Designing a minibinder against a DUF1934 domain-containing protein

The target is a DUF1934 domain-containing protein from Aneurinibacillus: MIQLGKPPVQEVSIELISESSLGTSPSDIHKAAYSGQLYFMNGTWYIKYIEQEEEGQTNATVKVKEDEIVVIRNGLVSMRQSYRPGIKTSGSYVSLAGEMSMDTDTRDIRLHYDEEGYLTAAVWVYDLHLNEQNIGRYTVQCRLTRLSCNTY

The starting binder is: MRRRRRRRKKRSFFGRFAFNVLRFLGRRMKDRGYSEEEIRDFLEKFGKRLGLDEDDVEEVLDEI

Backbone model:
Amino acid sequence: MIQLGKPPVQEVSIELISESSLGTSPSDIHKAAYSGQLYFMNGTWYIKYIEQEEEGQTNATVKVKEDEIVVIRNGLVSMRQSYRPGIKTSGSYVSLAGEMSMDTDTRDIRLHYDEEGYLTAAVWVYDLHLNEQNIGRYTVQCRLTRLSCNTY
Amino acid sequence: MRRRRRRRKKRSFFGRFAFNVLRFLGRRMKDRGYSEEEIRDFLEKFGKRLGLDEDDVEEVLDEI
């Protein structure tokens, strides 16, 4: 029914939260915040932001759809990791010193939307594997708040 | 205005993934009886593949 194209690129505040159940005492919880963009294209939400560092920047893209999340980072280190519930997927991590791969066994993906249909949160849970060994279970939340536009 | 080196080493959100791998490997080596120097040498070589540096390795050694 919606015959117009998806809304244009939205400026968003991005809050990322990770919780590990294999931490040392209570779970390891890490948080980061970024400003970036959110848009929808061909059934996929794109969350794009820049990780600014002294020696360069990394372009990060989180692609979100109902049954898959993909994290892509391109900078001095490049990574791509896919998360699909019920499927163990392989990811890569590439630097000047070489590359390696790790697998994720994704247990769940949940998406949340506001009343206008914009993505407001993606939450996924996975086990991380290296050489067939489970090295941790992680819950990641990506929370998005559309930024107020300056009206002046 | 090079005061941001520590923040680069604090790892971006998804870059922390690499640190967690290094920590797991270091802990496993310690459990298998490797010396701290053997662990450091391995983690330094391995961590470079993940874009991690010697400060990251020392942080791992402090945690395990």

Every structure and binding outcome here comes from computation, not experiment.

1. What does F14D/F17L/L50A do to the binder? F14 rests against target L16, V62, V71, R73 and W124, F17 against Y93, M102 and L128, and L50 against Y93 and M100. Predicted affinity is much lower, and the starting binder remains the working design. No reliable pose emerges, probably because the mutations together strip away hydrophobic surface and put a charge among nonpolar side chains.

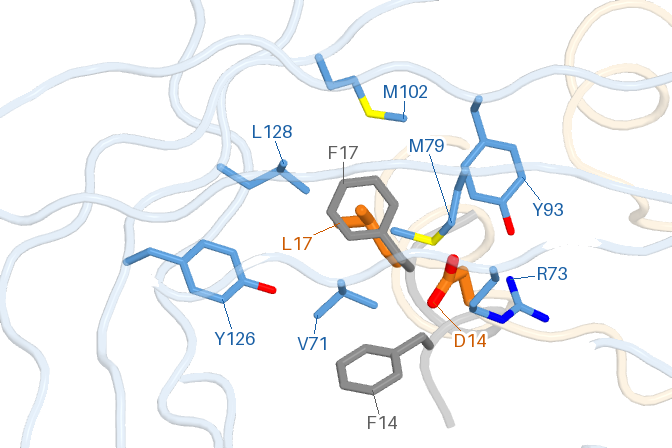
F14D and F17L are overlaid on the earlier pose near target V71, R73, Y93 and L128, with old side chains gray, new ones orange and target residues blue. Each close-up shows one of several predicted models, with close polar atoms joined by dashes; some don't hold up in repeat predictions, and the text doesn't count them.

2. How does R2Y/F13V/F17L compare? R2 has no lasting contact, F17 touches target Y93, M102 and L128, and F13 covers L16, I17, S18, A32, Y34 and V140, with a backbone hydrogen bond to Y34. The variant ranks about level and is not kept. V13 meets target L16, S18, H30 and K31, L17 retains M102 and L128, and binder F14 picks up V140. Smaller hydrophobic residues apparently can serve here.

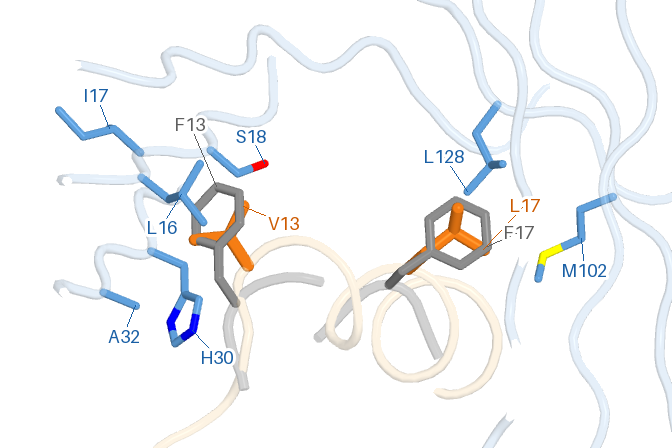
F13V and F17L are shown with target L16, S18, H30, M102 and L128.

3. Where does R8E/F14D/R16N lead? R8 has no steady partner, F14 lies against target V71, R73 and their hydrophobic neighbors, and R16 hydrogen bonds to H30. The variant comes out far behind in the prediction, with no trustworthy pose. Both F14D variants have fared badly, suggesting that aspartate is costly to bury, though neither isolates it.

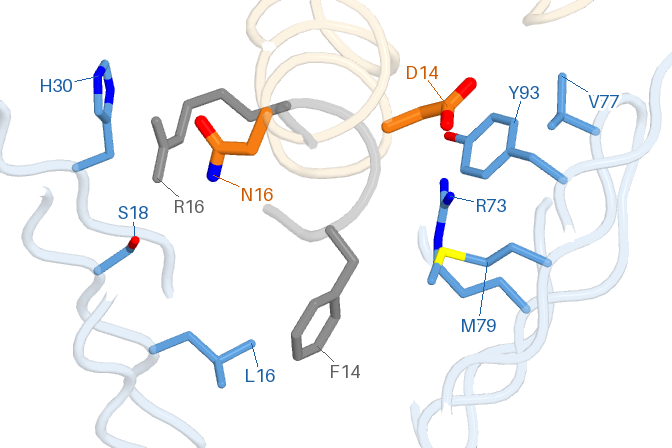
F14D and R16N are overlaid on the earlier pose near target L16, H30, R73 and Y93.

4. What about R2E/F13R/R23K? R2 is free of the target, F13 sits among target L16, A32, Y34 and V140, and R23 forms a salt bridge with D28. The set is predicted to destabilize the complex severely, leaving the pose uncertain. Lysine preserves the charge at 23, so the likelier cause is arginine entering the largely nonpolar site at 13.

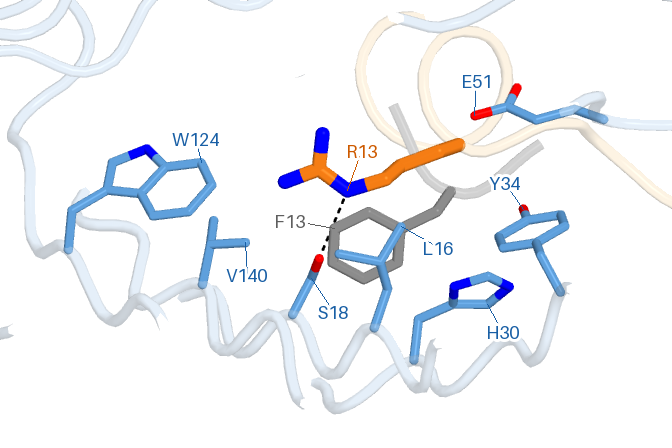
F13R is shown with target L16, Y34, E51 and V140.

5. How does F13Y/L50D fare? F13 occupies the site beside target L16 and Y34, while L50 leans on Y93 and M100. This variant ranks far lower and has no dependable pose. Both mutations add polarity to hydrophobic contacts, and either the hydroxyl or the carboxylate could be responsible.

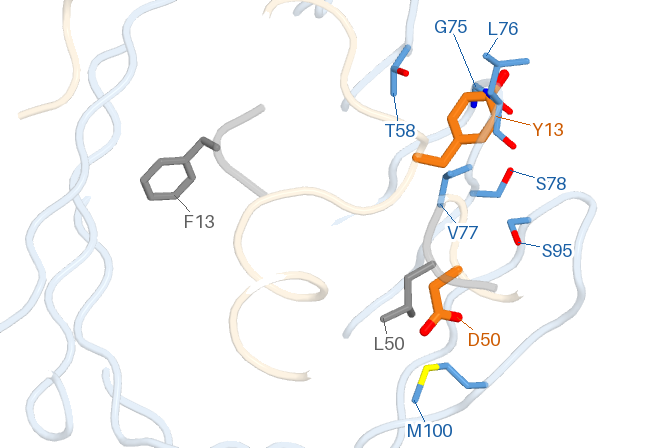
F13Y and L50D are overlaid on the earlier pose with target V77, S95 and M100.

6. Does R2Y/R27E matter? R2 makes no steady contact, and R27 only grazes target T24. Predicted affinity is essentially unchanged, so the working design stays. Neither new residue engages the target, which probably explains the tolerance, although binder R49 loses its backbone hydrogen bond to target S95.

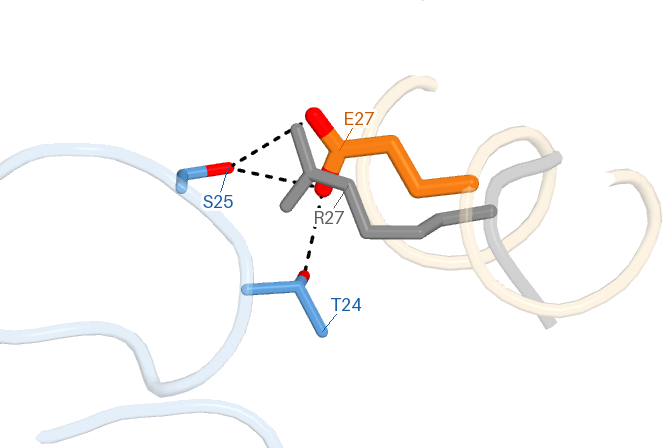
R27E is shown with target T24 and S25.

7. What follows from F13V/A18W/R49F? F13 lies on target L16 and Y34, A18 touches Y93, and the backbone of R49 bonds to S95. The variant comes out behind in the prediction, without a clear pose. Since F13V was tolerated in variant 2, suspicion falls on the others, particularly a bulky tryptophan where alanine already reaches the target.

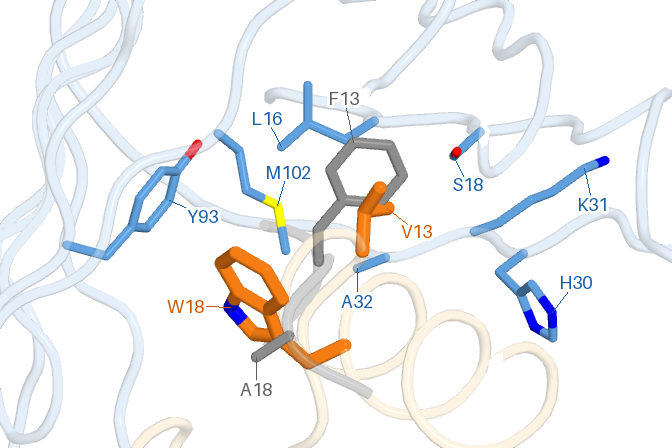
F13V and A18W are shown with target L16, H30, Y93 and M102.

8. What is the effect of R2N/F14W/A18G? R2 has no partner, F14 contacts target L16, V62, V71, R73 and W124, and A18 meets Y93. The ranking hardly moves, and the mutations are not retained. W14 hydrogen bonds to target Y49 and presses on V71, R73, M79 and W124, while G18 and binder L50 lose touch with Y93. Gains and losses may cancel.

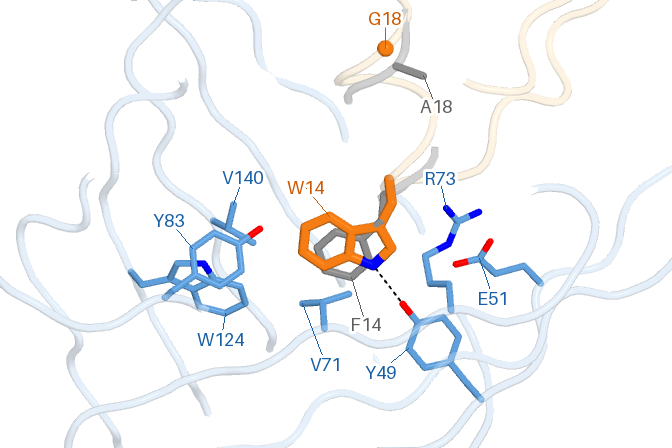
F14W and A18G are shown with target Y49, V71, R73 and W124.

9. How does the binder respond to F13L/L25R? F13 nestles by target L16, A32 and V140, and L25 touches L130. Predicted affinity is lower, and the pose is unresolved. Because valine was accepted at 13, the charge replacing a leucine-to-leucine contact at 25 is the more plausible cause, though leucine's shape may also fit poorly at 13.

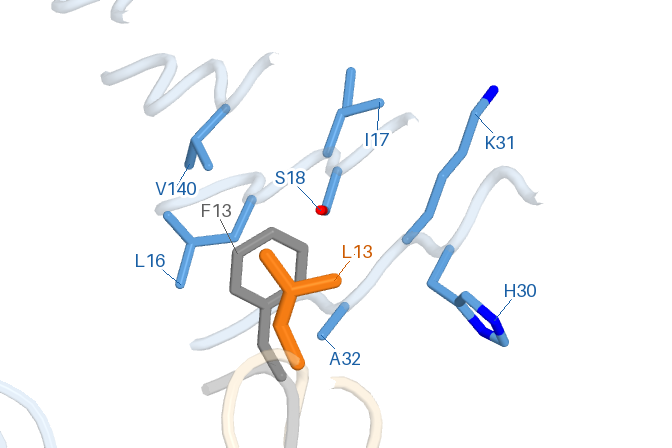
F13L is shown with target L16, S18, A32 and V140.

10. What happens with G15W/A18V/V21F? G15 brushes target R73 and Y93, A18 touches Y93, and V21 meets M102 and I135. The variant ranks lower and yields no convincing pose. All three mutations enlarge side chains facing the target, so crowding may keep the helix from seating.

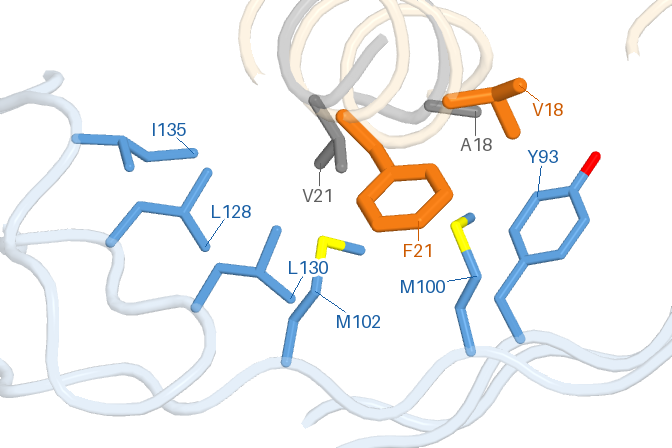
V21F and A18V are shown with target Y93, M102, L128 and I135.

11. What does S12T/N20R/F42Y bring? S12 hydrogen bonds to target E51 and R73, N20 skims Y138, and F42 has no steady contact. The variant comes out ahead in the prediction and becomes the working design. T12 touches target E51 and bonds to E53. R20 forms a salt bridge with D28 and hydrogen bonds to S18, while Y42 stays off the target. Binder R16 also pairs with D28, and F14 trades target L16 and V71 for V77 and Y93. The new polar network may help, but no single mutation can be credited.

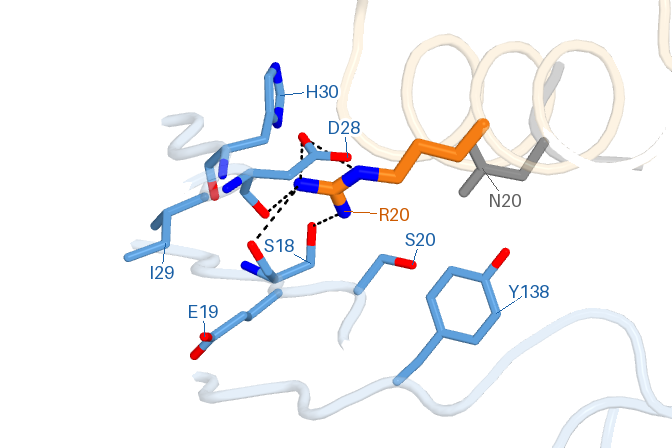
N20R is shown with target S18, S20, D28 and Y138.

12. How does R28I/R49W perform? R28 hydrogen bonds to target Q133, and R49 now lies along A97 and M100, its backbone bonded to S95. The pair is predicted to stabilize the complex, and both mutations join the working design. I28 rests on target L22 and Q133. W49 keeps the S95 bond, covers A97, G98 and M100, and hydrogen bonds to the A97 backbone. Binder F24 also gains target S20, S21 and G136. Hydrophobic side chains seem to suit these loops, though their separate shares are unknown.

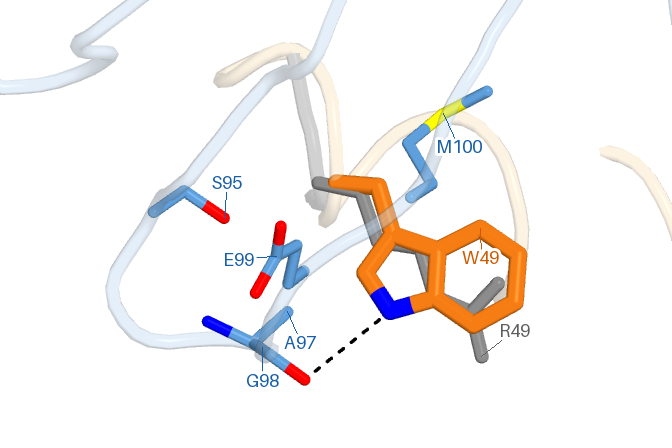
R49W is shown with target S95, A97, G98 and M100.

13. What comes of R8E/F14W? In the working design, R8 forms a salt bridge with target E55, and F14 contacts R73, V77 and Y93. Predicted affinity is far lower, so both are discarded. E8 loses the bridge, W14 bonds to target Y49 and touches V71 and R73, and binder F17 leaves M102. The charge reversal may be to blame, since F14W was tolerated in variant 8, but there it had a different background, including glycine at 18.

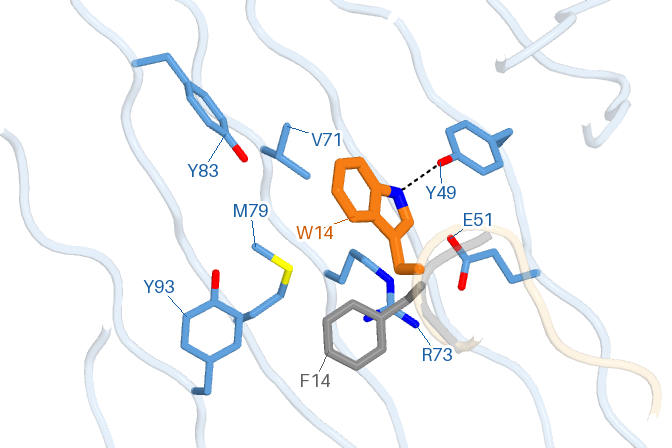
F14W is shown with target Y49, V71, R73 and Y93.

14. Does R20F/W49L shift the prediction? R20 bonds to target S18, S20 and D28, while W49 covers the loop from A97 to M100. The variant ranks about the same and is set aside. F20 lies against target D28 and H30, and L49 still touches A97, G98 and M100 without the bond to A97. This suggests that neither the arginine's network nor the indole is essential.

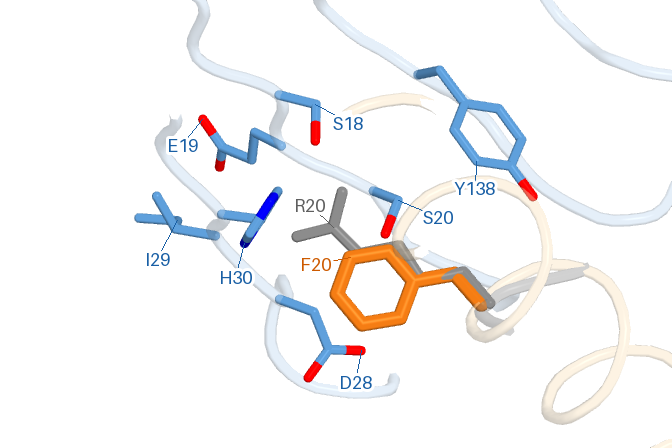
R20F is shown with target S18, S20, D28 and H30.

15. What does F24P/L50F change? F24 spans target S20, S21, L22, I135, G136 and Y138, and L50 contacts Y93, M100 and M102. The prediction puts this variant far behind. P24 retains only target L22 and I135, whereas F50 keeps the leucine's partners. Proline is the likelier cause, as it removes a broad aromatic contact and tends to disrupt helices.

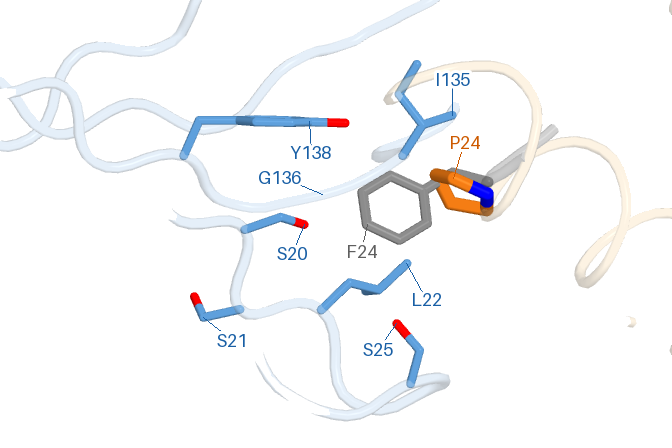
F24P is shown with target S20, L22, I135 and Y138.

16. Where does R20E/R27Y rank? R20 pairs with target D28 and bonds to S18 and S20, while R27 barely reaches S25. It ranks lower than the working design. E20 hydrogen bonds to target S20 and H30 but sits close to the negative D28, which also loses its bridge to binder R16. Y27 finds no partner. Charge repulsion is a reasonable explanation.

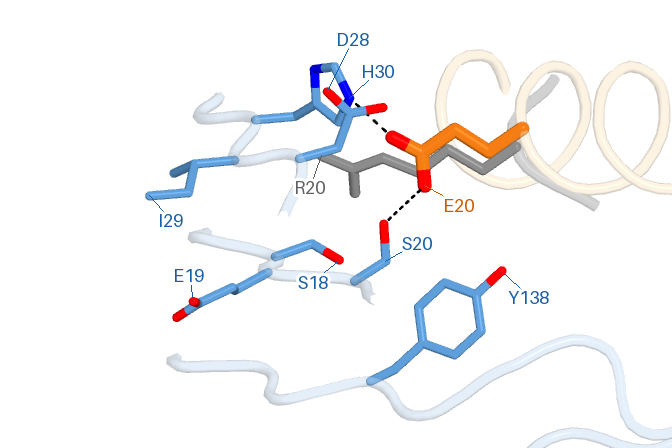
R20E is shown with target S20, D28 and H30.

17. And R20N/G51I? R20 links to target S18, S20 and D28, and the binder's loop residue G51 lightly touches V77. Predicted affinity holds roughly steady, and neither mutation is adopted. N20 hydrogen bonds to target D28, I51 reaches L76, V77 and S95, and binder R23 swaps its D28 salt bridge for a bond to the P26 backbone. The added packing may offset the lost charge pairs.

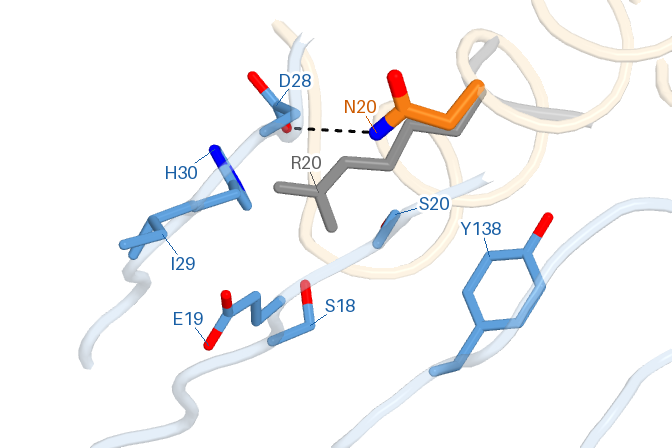
R20N is shown with target S18, S20 and D28.

18. What results from F14V/R20M/V21L? F14 sits on target R73, V77 and Y93, R20 bridges to D28, and V21 just brushes M102, L128, I135 and Y138. The mutations are predicted to destabilize the complex greatly, and no credible pose is found. Other uncharged residues were tolerated at 20, so losing the ring at 14 or crowding at 21 seems more likely to matter.

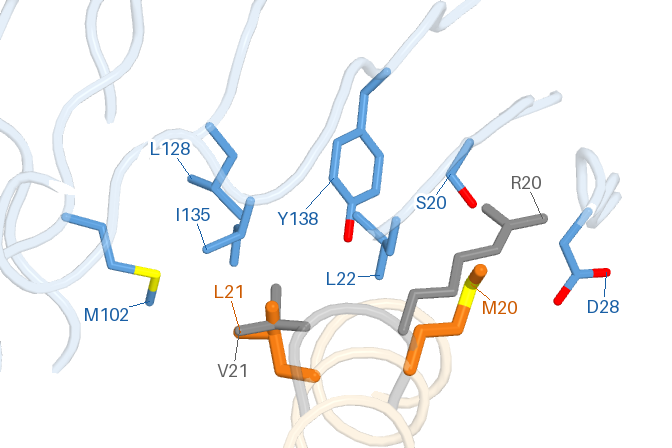
R20M and V21L are shown with target S20, D28, M102 and I135.

19. How does R16Y/R20N do? Both arginines form salt bridges with target D28, R16 also touching H30 and R20 bonding to S18 and S20. Predicted affinity is higher, and this variant becomes the working design. Y16 rests on target H30, N20 hydrogen bonds to S20, and binder R27 gains L22. Tyrosine may suit the histidine ring, and binder R23 may suffice for D28. The level result of R20N in variant 17 hints at a role for Y16, but G51I clouds that comparison.

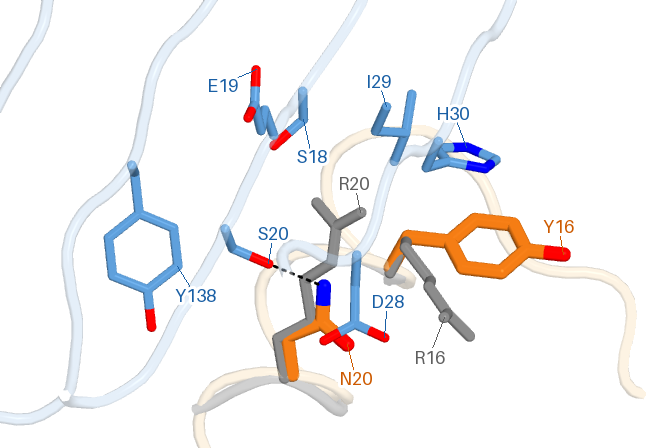
R20N and R16Y are shown with target S18, S20, D28 and H30.

The best design overall is variant 19, which carries S12T/R16Y/R28I/F42Y/R49W, with position 20 back to asparagine. It ranks far higher than the start, and its predicted interface is confident.

Its sequence is: MRRRRRRRKKRTFFGYFAFNVLRFLGRIMKDRGYSEEEIRDYLEKFGKWLGLDEDDVEEVLDEI

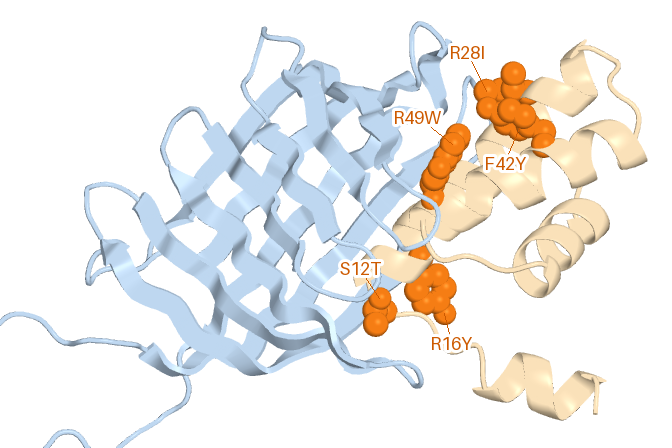
The whole final complex has the target in pale blue, the binder in pale orange and the side chains that differ from the start as orange spheres.

The predictions favor a binder that lays a hydrophobic helix face across the target's strands. Binder F13 covers target L16, Y34 and V140, F14 meets R73, V77 and Y93, F17 meets M102 and L128, and F24 spans S20 to L22 and I135 to Y138. Position 14 appears to need an aromatic ring, while 13 and 17 can accept smaller nonpolar residues. Binder L25 and I28 extend this face toward target L130 and L22. From the next helix, F46, L50 and a large hydrophobic residue at 49 gather around target M100, with backbone bonds from 48 and 49 to S95.

At the edges, the predictions favor binder T12 bonding to target E51 and E53, tyrosine at 16 against H30, R23 paired with D28, and a neutral or positive residue at 20. Arginine at 8, within reach of target E55, seems worth keeping.

The changes to avoid, inferred from variants with several mutations each, are charges at binder positions 13, 14, 25 and 50, acidic residues at 8 and 20, extra bulk at 15, 18 and 21, and proline at 24.